# Designing an antibody Fv against an HSF-type DNA-binding domain

The target is an HSF-type DNA-binding domain-containing protein from Paramecium, possibly represented here by just one domain.

Target sequence: MENGHSIPVFLTKLYTIVQGNQEQEILRFDESGRILVLADQERLQQYLLPEYFGHKNLPSFLRQLNMYGFKKRHNNGLLEFKHKYFRRDGKIIFESNQEKK

Starting Fv: VH: EVQLVESGGGLVQPGGSLRLSCAASGFSVSEGFMHWVRQSPGKGLEWVARISVEADFTRYADSVKGRFTISADTSKNTAYLQMNSLRAEDTAIYYCSRGKDTDIWTLEYWGQGTLVTVSS VL: DIQMTQSPILLSASVGDRVTITCRASQDIYYMLAWYQQRTNGSPRLLIYSATNLESGVPSRFSGSRSGTDFTLTISSLQPEDIADYYCQQNLRVPLTFGAGTKVEIK

Here is the predicted structure of the unmutated complex.
Amino acid sequence: MENGHSIPVFLTKLYTIVQGNQEQEILRFDESGRILVLADQERLQQYLLPEYFGHKNLPSFLRQLNMYGFKKRHNNGLLEFKHKYFRRDGKIIFESNQEKK
Amino acid sequence: EVQLVESGGGLVQPGGSLRLSCAASGFSVSEGFMHWVRQSPGKGLEWVARISVEADFTRYADSVKGRFTISADTSKNTAYLQMNSLRAEDTAIYYCSRGKDTDIWTLEYWGQGTLVTVSS
Amino acid sequence: DIQMTQSPILLSASVGDRVTITCRASQDIYYMLAWYQQRTNGSPRLLIYSATNLESGVPSRFSGSRSGTDFTLTISSLQPEDIADYYCQQNLRVPLTFGAGTKVEIK
Repeated sequence: MENGHSIPVFLTKLYTIVQGNQEQEILRFDESGRILVLADQERLQQYLLPEYFGHKNLPSFLRQLNMYGFKKRHNNGLLEFKHKYFRRDGKIIFESNQEKK
Repeated sequence: EVQLVESGGGLVQPGGSLRLSCAASGFSVSEGFMHWVRQSPGKGLEWVARISVEADFTRYADSVKGRFTISADTSKNTAYLQMNSLRAEDTAIYYCSRGKDTDIWTLEYWGQGTLVTVSS
Repeated sequence: DIQMTQSPILLSASVGDRVTITCRASQDIYYMLAWYQQRTNGSPRLLIYSATNLESGVPSRFSGSRSGTDFTLTISSLQPEDIADYYCQQNLRVPLTFGAGTKVEIK
């Protein structure tokens, strides 16, 4: 039972986006299941940000990723993001892995 | 203190029009996420429309697309719902609501509601 | 659209009772669920957001939990002022959808 467990809304929506088959062309996990790949920055800004977060402000989205501890890098011309505990395995365990509250 | 006050409801014939107003205080509608939700005995609570002025972005329930328009006037700090081609099934209490800052789809603040009755 | 099935429709209990209201989503919505209270002649009031988080100003006797697509609102010790209708709402995707409501009364 997951009683009392709390997951930030931003992370829940991010997870929903990356697990959806229809959004994989825009934002997805790589084959390792540990790295988020921003495959289409323009469609993220125009369609996914408004739908899930209510804005078209990419810098704000990137700031949120940074705030939650995602590390940004460039790979093969694409932005990628890595977080120690945000993974494909179907679970987000932020309460047990959060930095000091 | 966040407050939302709806007005503009009333009795209207099928095919008619009404404009609802939602006067906001305690925040700017240009920075908030505003919703309209309606409540009727037959359908309960039903989300109608949302506006984000910042994102220049609106969404509508399928049942009202093409007939209703959500808008905002930042100089009056007021959101609006223009309702055209009204039908009997649009009869409801209409609430405006402000989304929670951390999640725009969680409806944190609600007005008192305004009654719209569509009847011959 | 995501359907929210709420039960029971009517709940009668005594002051001090522990009461539970359930809501089932037609598909996985993770923790994207809110609970609202609506007293007679009142507007809905947010109680619980993100399935388990208590909104500021809401008494601690209210709590929320999740098991898969099943969600529970619990009032640990029912008080007279808790007489109201209670609604769940999924807030994962448009259109936002609500449960049909549970009327709580004191017998």

The site spans a helical stretch from V9 to T16, the loop before it, and a patch from P50 to H55. Binder residues are prefixed VH or VL, while unprefixed residues belong to the target. Numbering runs sequentially along each chain.

All structures and outcomes here are computed, with no binder made or measured. Each candidate is compared with the reference, the best design so far.

## VH F57L/D101E

VH F57 rests against P50 and E51, while VH D101 has no steady contact. What follows from shrinking one and lengthening the other?

Prediction: Computed binding goes down sharply. No reliable pose emerges, so contacts cannot show which substitution matters.

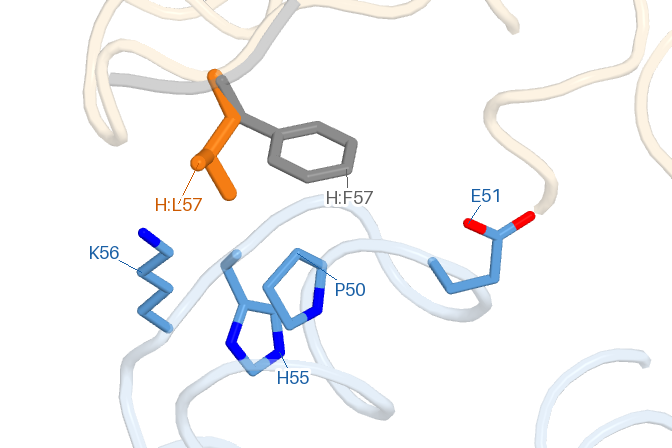
VH F57L overlaid on the earlier pose near P50 and E51, with the old side chain gray, the new orange and target residues blue. Each close-up shows one of several predicted models, with close polar atoms joined by dashes; the description keeps to bonds found in a majority of the models.

## VH D101E/T102S/W105I and VL L92V

VH D101 lacks steady contacts, VH T102 grazes V9, VH W105 brushes K13, E51 and Y52, and VL L92 meets T16. How do one longer and three smaller side chains fare?

Prediction: Binding is predicted to be stronger, and this candidate becomes the reference. Contacts at these positions are unchanged, but VH E54 gains H55 and VL Y49 gains V9. Less bulk may let neighbors settle closer.

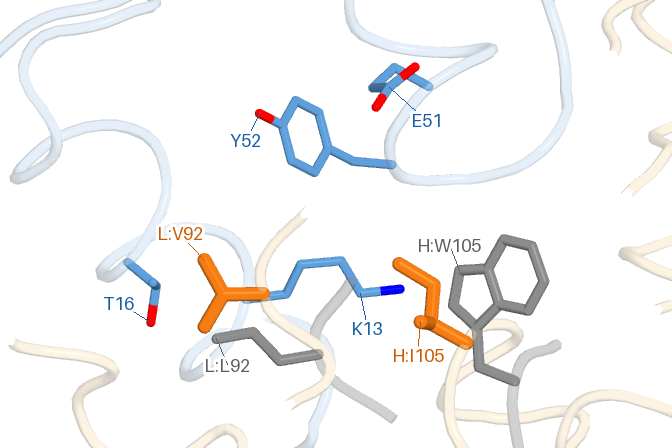
VL L92V and VH W105I beside K13, T16, E51 and Y52.

## VH I104H and VL T52S/R93K

VH I104 contacts F53, VL T52 grazes I7, and VL R93 hydrogen-bonds to Q22. Does this exchange matter?

Prediction: Computed binding stays about level, so the reference stands. VH H104 adds a hydrogen bond to the F53 backbone, while VL K93 loses Q22. Gain and loss may cancel.

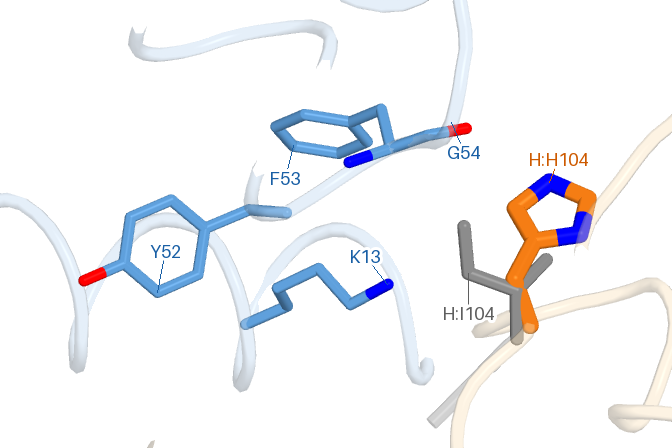
VH I104H near Y52, F53 and G54.

## VH S52Y/F57R/R59Y

In CDR-H2, VH S52 hydrogen-bonds to the G54 backbone, VH F57 covers P50 and E51, and VH R59 forms a salt bridge with E51. What does rearranging the rings and charge do?

Prediction: Predicted binding is much weaker, with no dependable pose. Tyrosine may crowd the serine's space, and the relocated arginine may fail to replace the salt bridge.

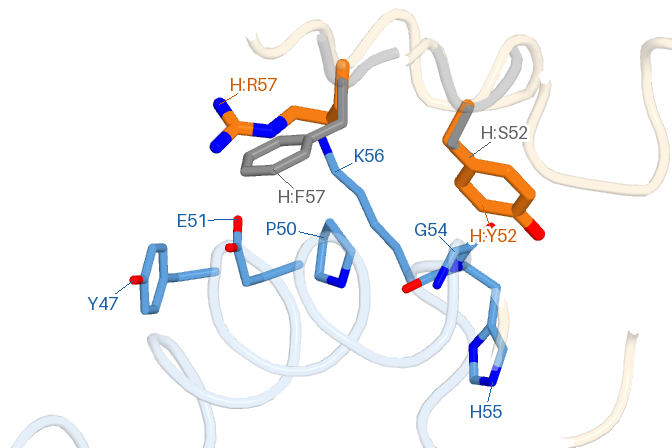
VH S52Y/F57R overlaid on the earlier pose near P50, E51 and G54.

## VL Y31S/N53K

VL Y31 lies against I7, whose backbone hydrogen-bonds to VL N53. How do serine and lysine compare?

Prediction: Computed binding falls steeply, and the pose is uncertain. Removing both the ring and the amide plausibly loosens the hold on this loop.

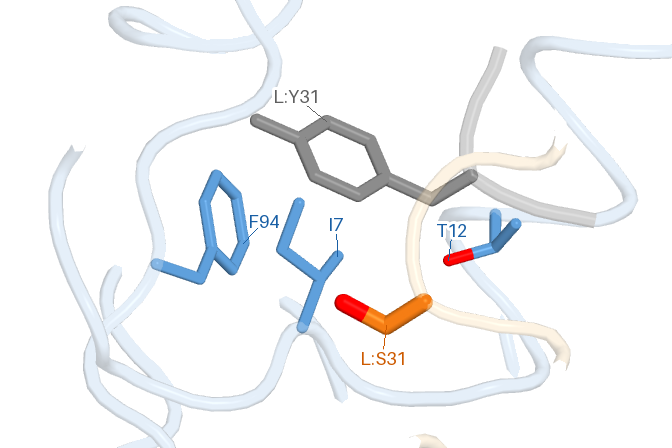
VL Y31S near I7, T12 and F94.

## VH F57L and VL L96F

VH F57 contacts P50 and E51, and VL L96 makes no steady contact. What if they trade residue types?

Prediction: Computed binding goes up, and both substitutions carry forward. VH L57 keeps both contacts, and VL Y30 gains a hydrogen bond to the Q19 backbone. VL F96 has no steady target contact, so any effect is probably indirect. VH F57L also appeared in the first candidate, suggesting that its surroundings matter.

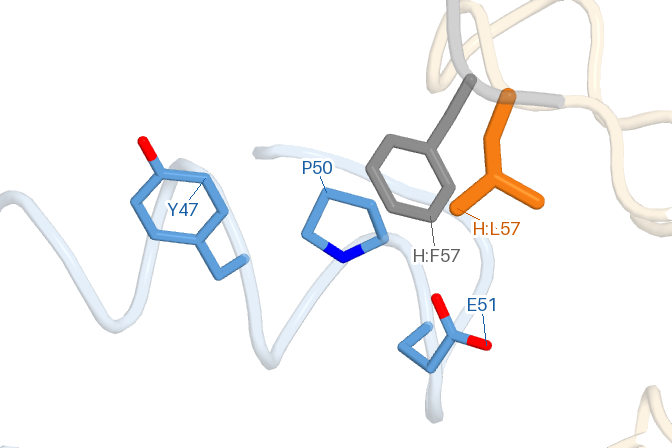
VH F57L beside Y47, P50 and E51.

## VH S30D/G99L and VL T52S

Neither VH S30 nor VH G99 steadily touches the target, and VL T52 only brushes H5 and I7. What happens when these positions change?

Prediction: Predicted binding is much stronger, making this the reference. The new residues still make little or no contact, but the pose shifts and VH E101 gains a salt bridge and a backbone hydrogen bond with K13. Replacing a flexible glycine may reshape CDR-H3, though no substitution is tested alone.

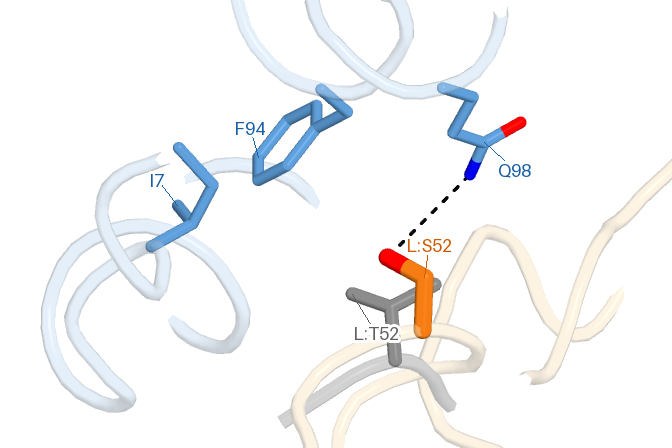
VL T52S near I7, F94 and Q98.

## VL N53M/L54K

VL N53 touches S6 and hydrogen-bonds to the I7 backbone, while VL L54 has no steady contact. How do methionine and lysine fare?

Prediction: Computed binding goes down. VL M53 lies against S6 and I7 without the hydrogen bond, and VL Y31 loses E95. Nonpolar contact seems a poor replacement for the amide.

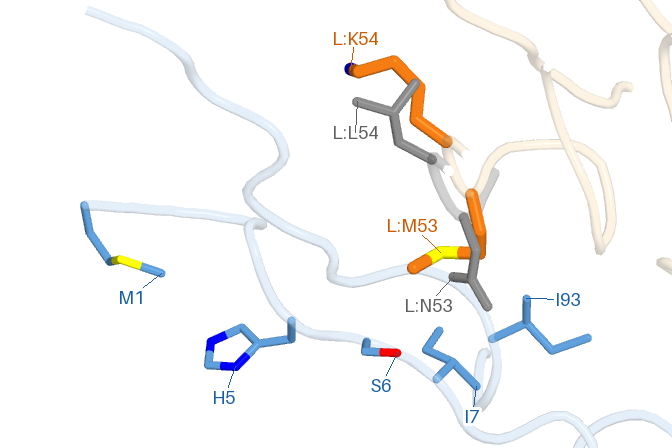
VL N53M/L54K near H5, S6 and I7.

## VH A55L/D56V and VL Y31F/S52R

VH A55 contacts P50, G54 and H55, and VH D56 grazes K56. VL Y31 meets Y15 and F94 and hydrogen-bonds to E95, while VL S52 brushes F94. What is the combined effect?

Prediction: Predicted binding weakens greatly. In a shifted pose, VL R52 bonds to the H5 backbone, but VL F31 loses E95 and the K13 salt bridge disappears. The missing hydroxyl and the bulkier VH L55 may both contribute.

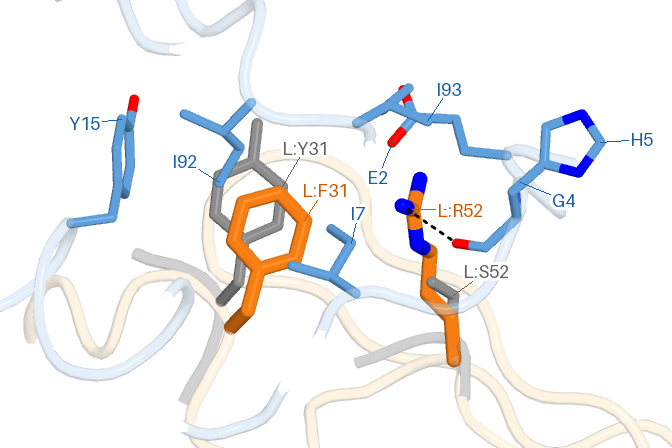
VL Y31F/S52R near H5, I7, Y15 and I92.

## VH S52T/L57I and VL L54E/V92I

VH S52 bonds to the G54 backbone, VH L57 covers P50 and E51, and VL V92 meets T16. VL L54 has no steady partner. What do three conservative substitutions and an added charge do?

Prediction: Computed binding drops a long way. VL E54 gains a salt bridge with K101, but the pose moves, the G54 hydrogen bond disappears, VH I57 loses E51, and VL I92 trades T16 for Q19 and G20. Branching near the backbone may fit CDR-H2 poorly.

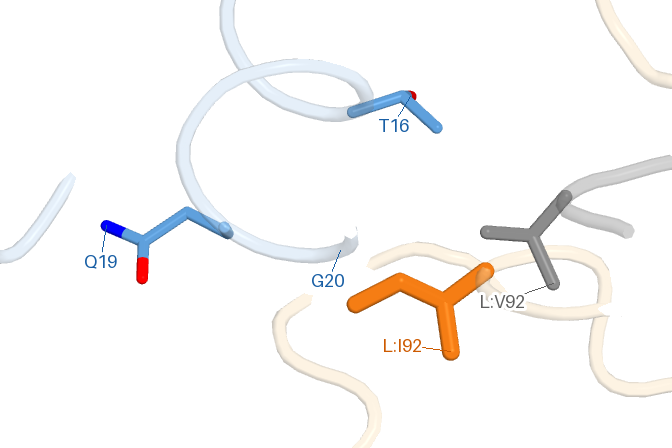
VL V92I near T16, Q19 and G20.

## VH E101Q and VL Y30L/S52F

VH E101 pairs with K13, VL Y30 contacts Y15, T16 and Q19, and VL S52 grazes F94. How does a less polar set compare?

Prediction: Predicted binding is weaker. VH Q101 keeps the backbone hydrogen bond but loses the salt bridge, and VL L30 loses the hydrogen bond to Q19. The new contacts of VL F52 with E2, N3 and I7 apparently do not compensate.

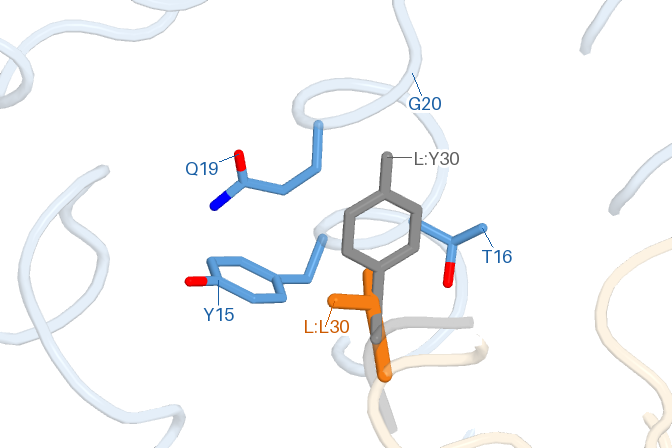
VL Y30L beside Y15, T16 and Q19.

## VH D103I and VL L54M

VH D103 nestles against P8 and V9, hydrogen-bonding to Y68 and the backbones of V9 and F10. VL L54 makes no steady contact. What do isoleucine and methionine bring?

Prediction: Computed binding goes down heavily. Neither new residue holds the target, and VL Y31 loses E95. The likely cause is that isoleucine's side chain cannot accept the aspartate's hydrogen bonds.

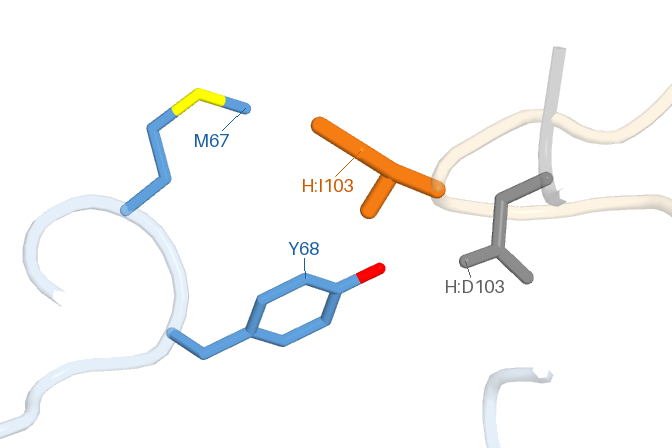
VH D103I near M67 and Y68, with the old binder overlaid on the new pose.

## VH S52T/K100R/D103R and VL V92A

VH S52 bonds to G54, VH K100 grazes V9, VH D103 bonds to V9, F10 and Y68, and VL V92 touches T16. What comes of a set that includes a charge reversal?

Prediction: Predicted binding is far weaker. The pose shifts, VH R103 touches only M67, VH T52 bonds to the P50 backbone instead, and VL A92 scarcely reaches T16. Arginine, a long hydrogen-bond donor, probably cannot fill the role of a short acceptor.

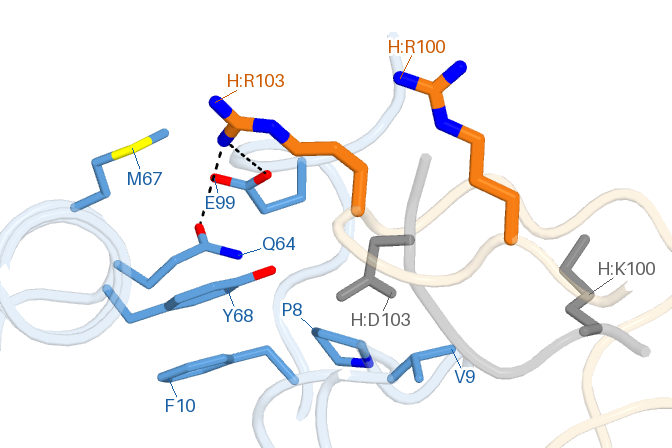
VH K100R/D103R near V9, F10, M67 and Y68.

## VL Y31A/Y49L

VL Y31 contacts Y15, F94 and E95, and framework residue VL Y49 leans on V9. How do nonaromatic replacements fare?

Prediction: Computed binding declines sharply. VL L49 keeps V9, but VL A31 merely brushes T12. The pose shifts, and VH D103 loses its bond to the V9 backbone. The VL Y31 ring probably helps position the whole Fv.

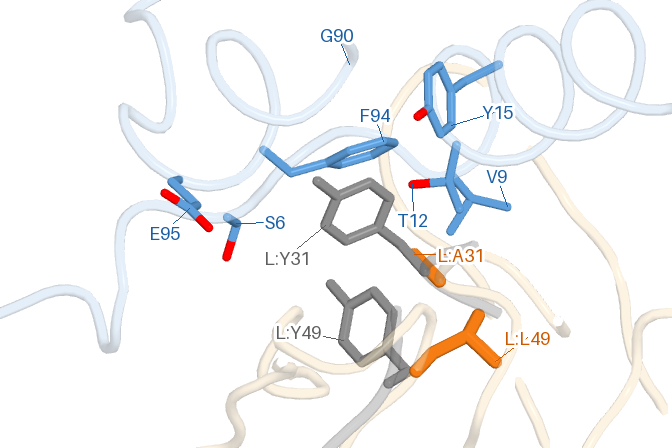
VL Y31A/Y49L near V9, Y15, F94 and E95.

## VH R50I and VL L54G

VH R50 holds E51 through a salt bridge and a backbone hydrogen bond, while VL L54 has no steady contact. What results from replacing both?

Prediction: Predicted binding is much weaker, and no convincing pose forms. Losing the arginine's grip is the likely cause, although glycine could also loosen CDR-L2.

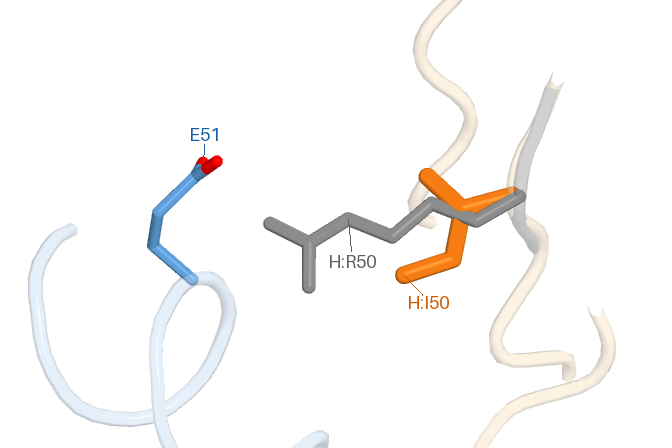
VH R50I overlaid on the earlier pose beside E51.

## What this target wants from a binder

The best design carries VH S30D/F57L/G99L/D101E/T102S/W105I and VL T52S/L92V/L96F, and its predicted binding is much stronger than the starting design's.

Final Fv: VH: EVQLVESGGGLVQPGGSLRLSCAASGFSVDEGFMHWVRQSPGKGLEWVARISVEADLTRYADSVKGRFTISADTSKNTAYLQMNSLRAEDTAIYYCSRLKESDIITLEYWGQGTLVTVSS VL: DIQMTQSPILLSASVGDRVTITCRASQDIYYMLAWYQQRTNGSPRLLIYSASNLESGVPSRFSGSRSGTDFTLTISSLQPEDIADYYCQQNVRVPFTFGAGTKVEIK

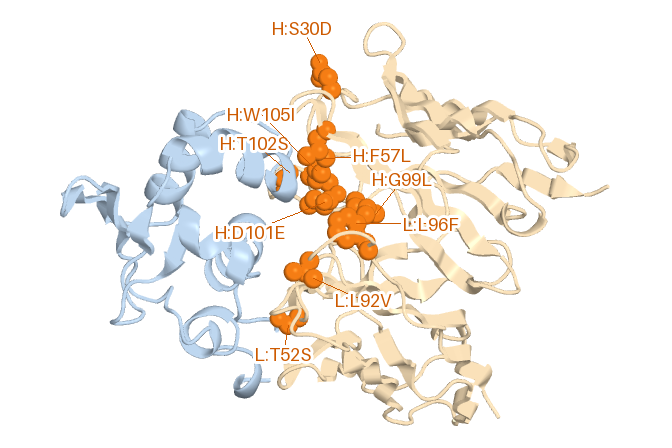
The final complex, with the target pale blue, the binder pale orange and substituted side chains as orange spheres.

Because substitutions come in groups, individual preferences remain inferences. The predictions favor matched polar contacts: VH R50 and VH R59 for E51, VH E101 for K13, and the short acidic VH D103 for Y68 and the V9 and F10 backbones. VH S52 and VL N53 supply compact hydrogen-bonding partners for the backbones of G54 and I7.

They also favor tyrosines at VL 30 and VL 31, which combine packing on Y15 with hydrogen bonds to Q19 and E95, respectively. Modest nonpolar side chains suit the rest: VH A55 and VH L57 near P50, and VL V92 against T16.

The predictions disfavor removing those charges or hydroxyls, enlarging VH S52 or VH A55, and trading established hydrogen bonds for new contacts near the target's chain ends.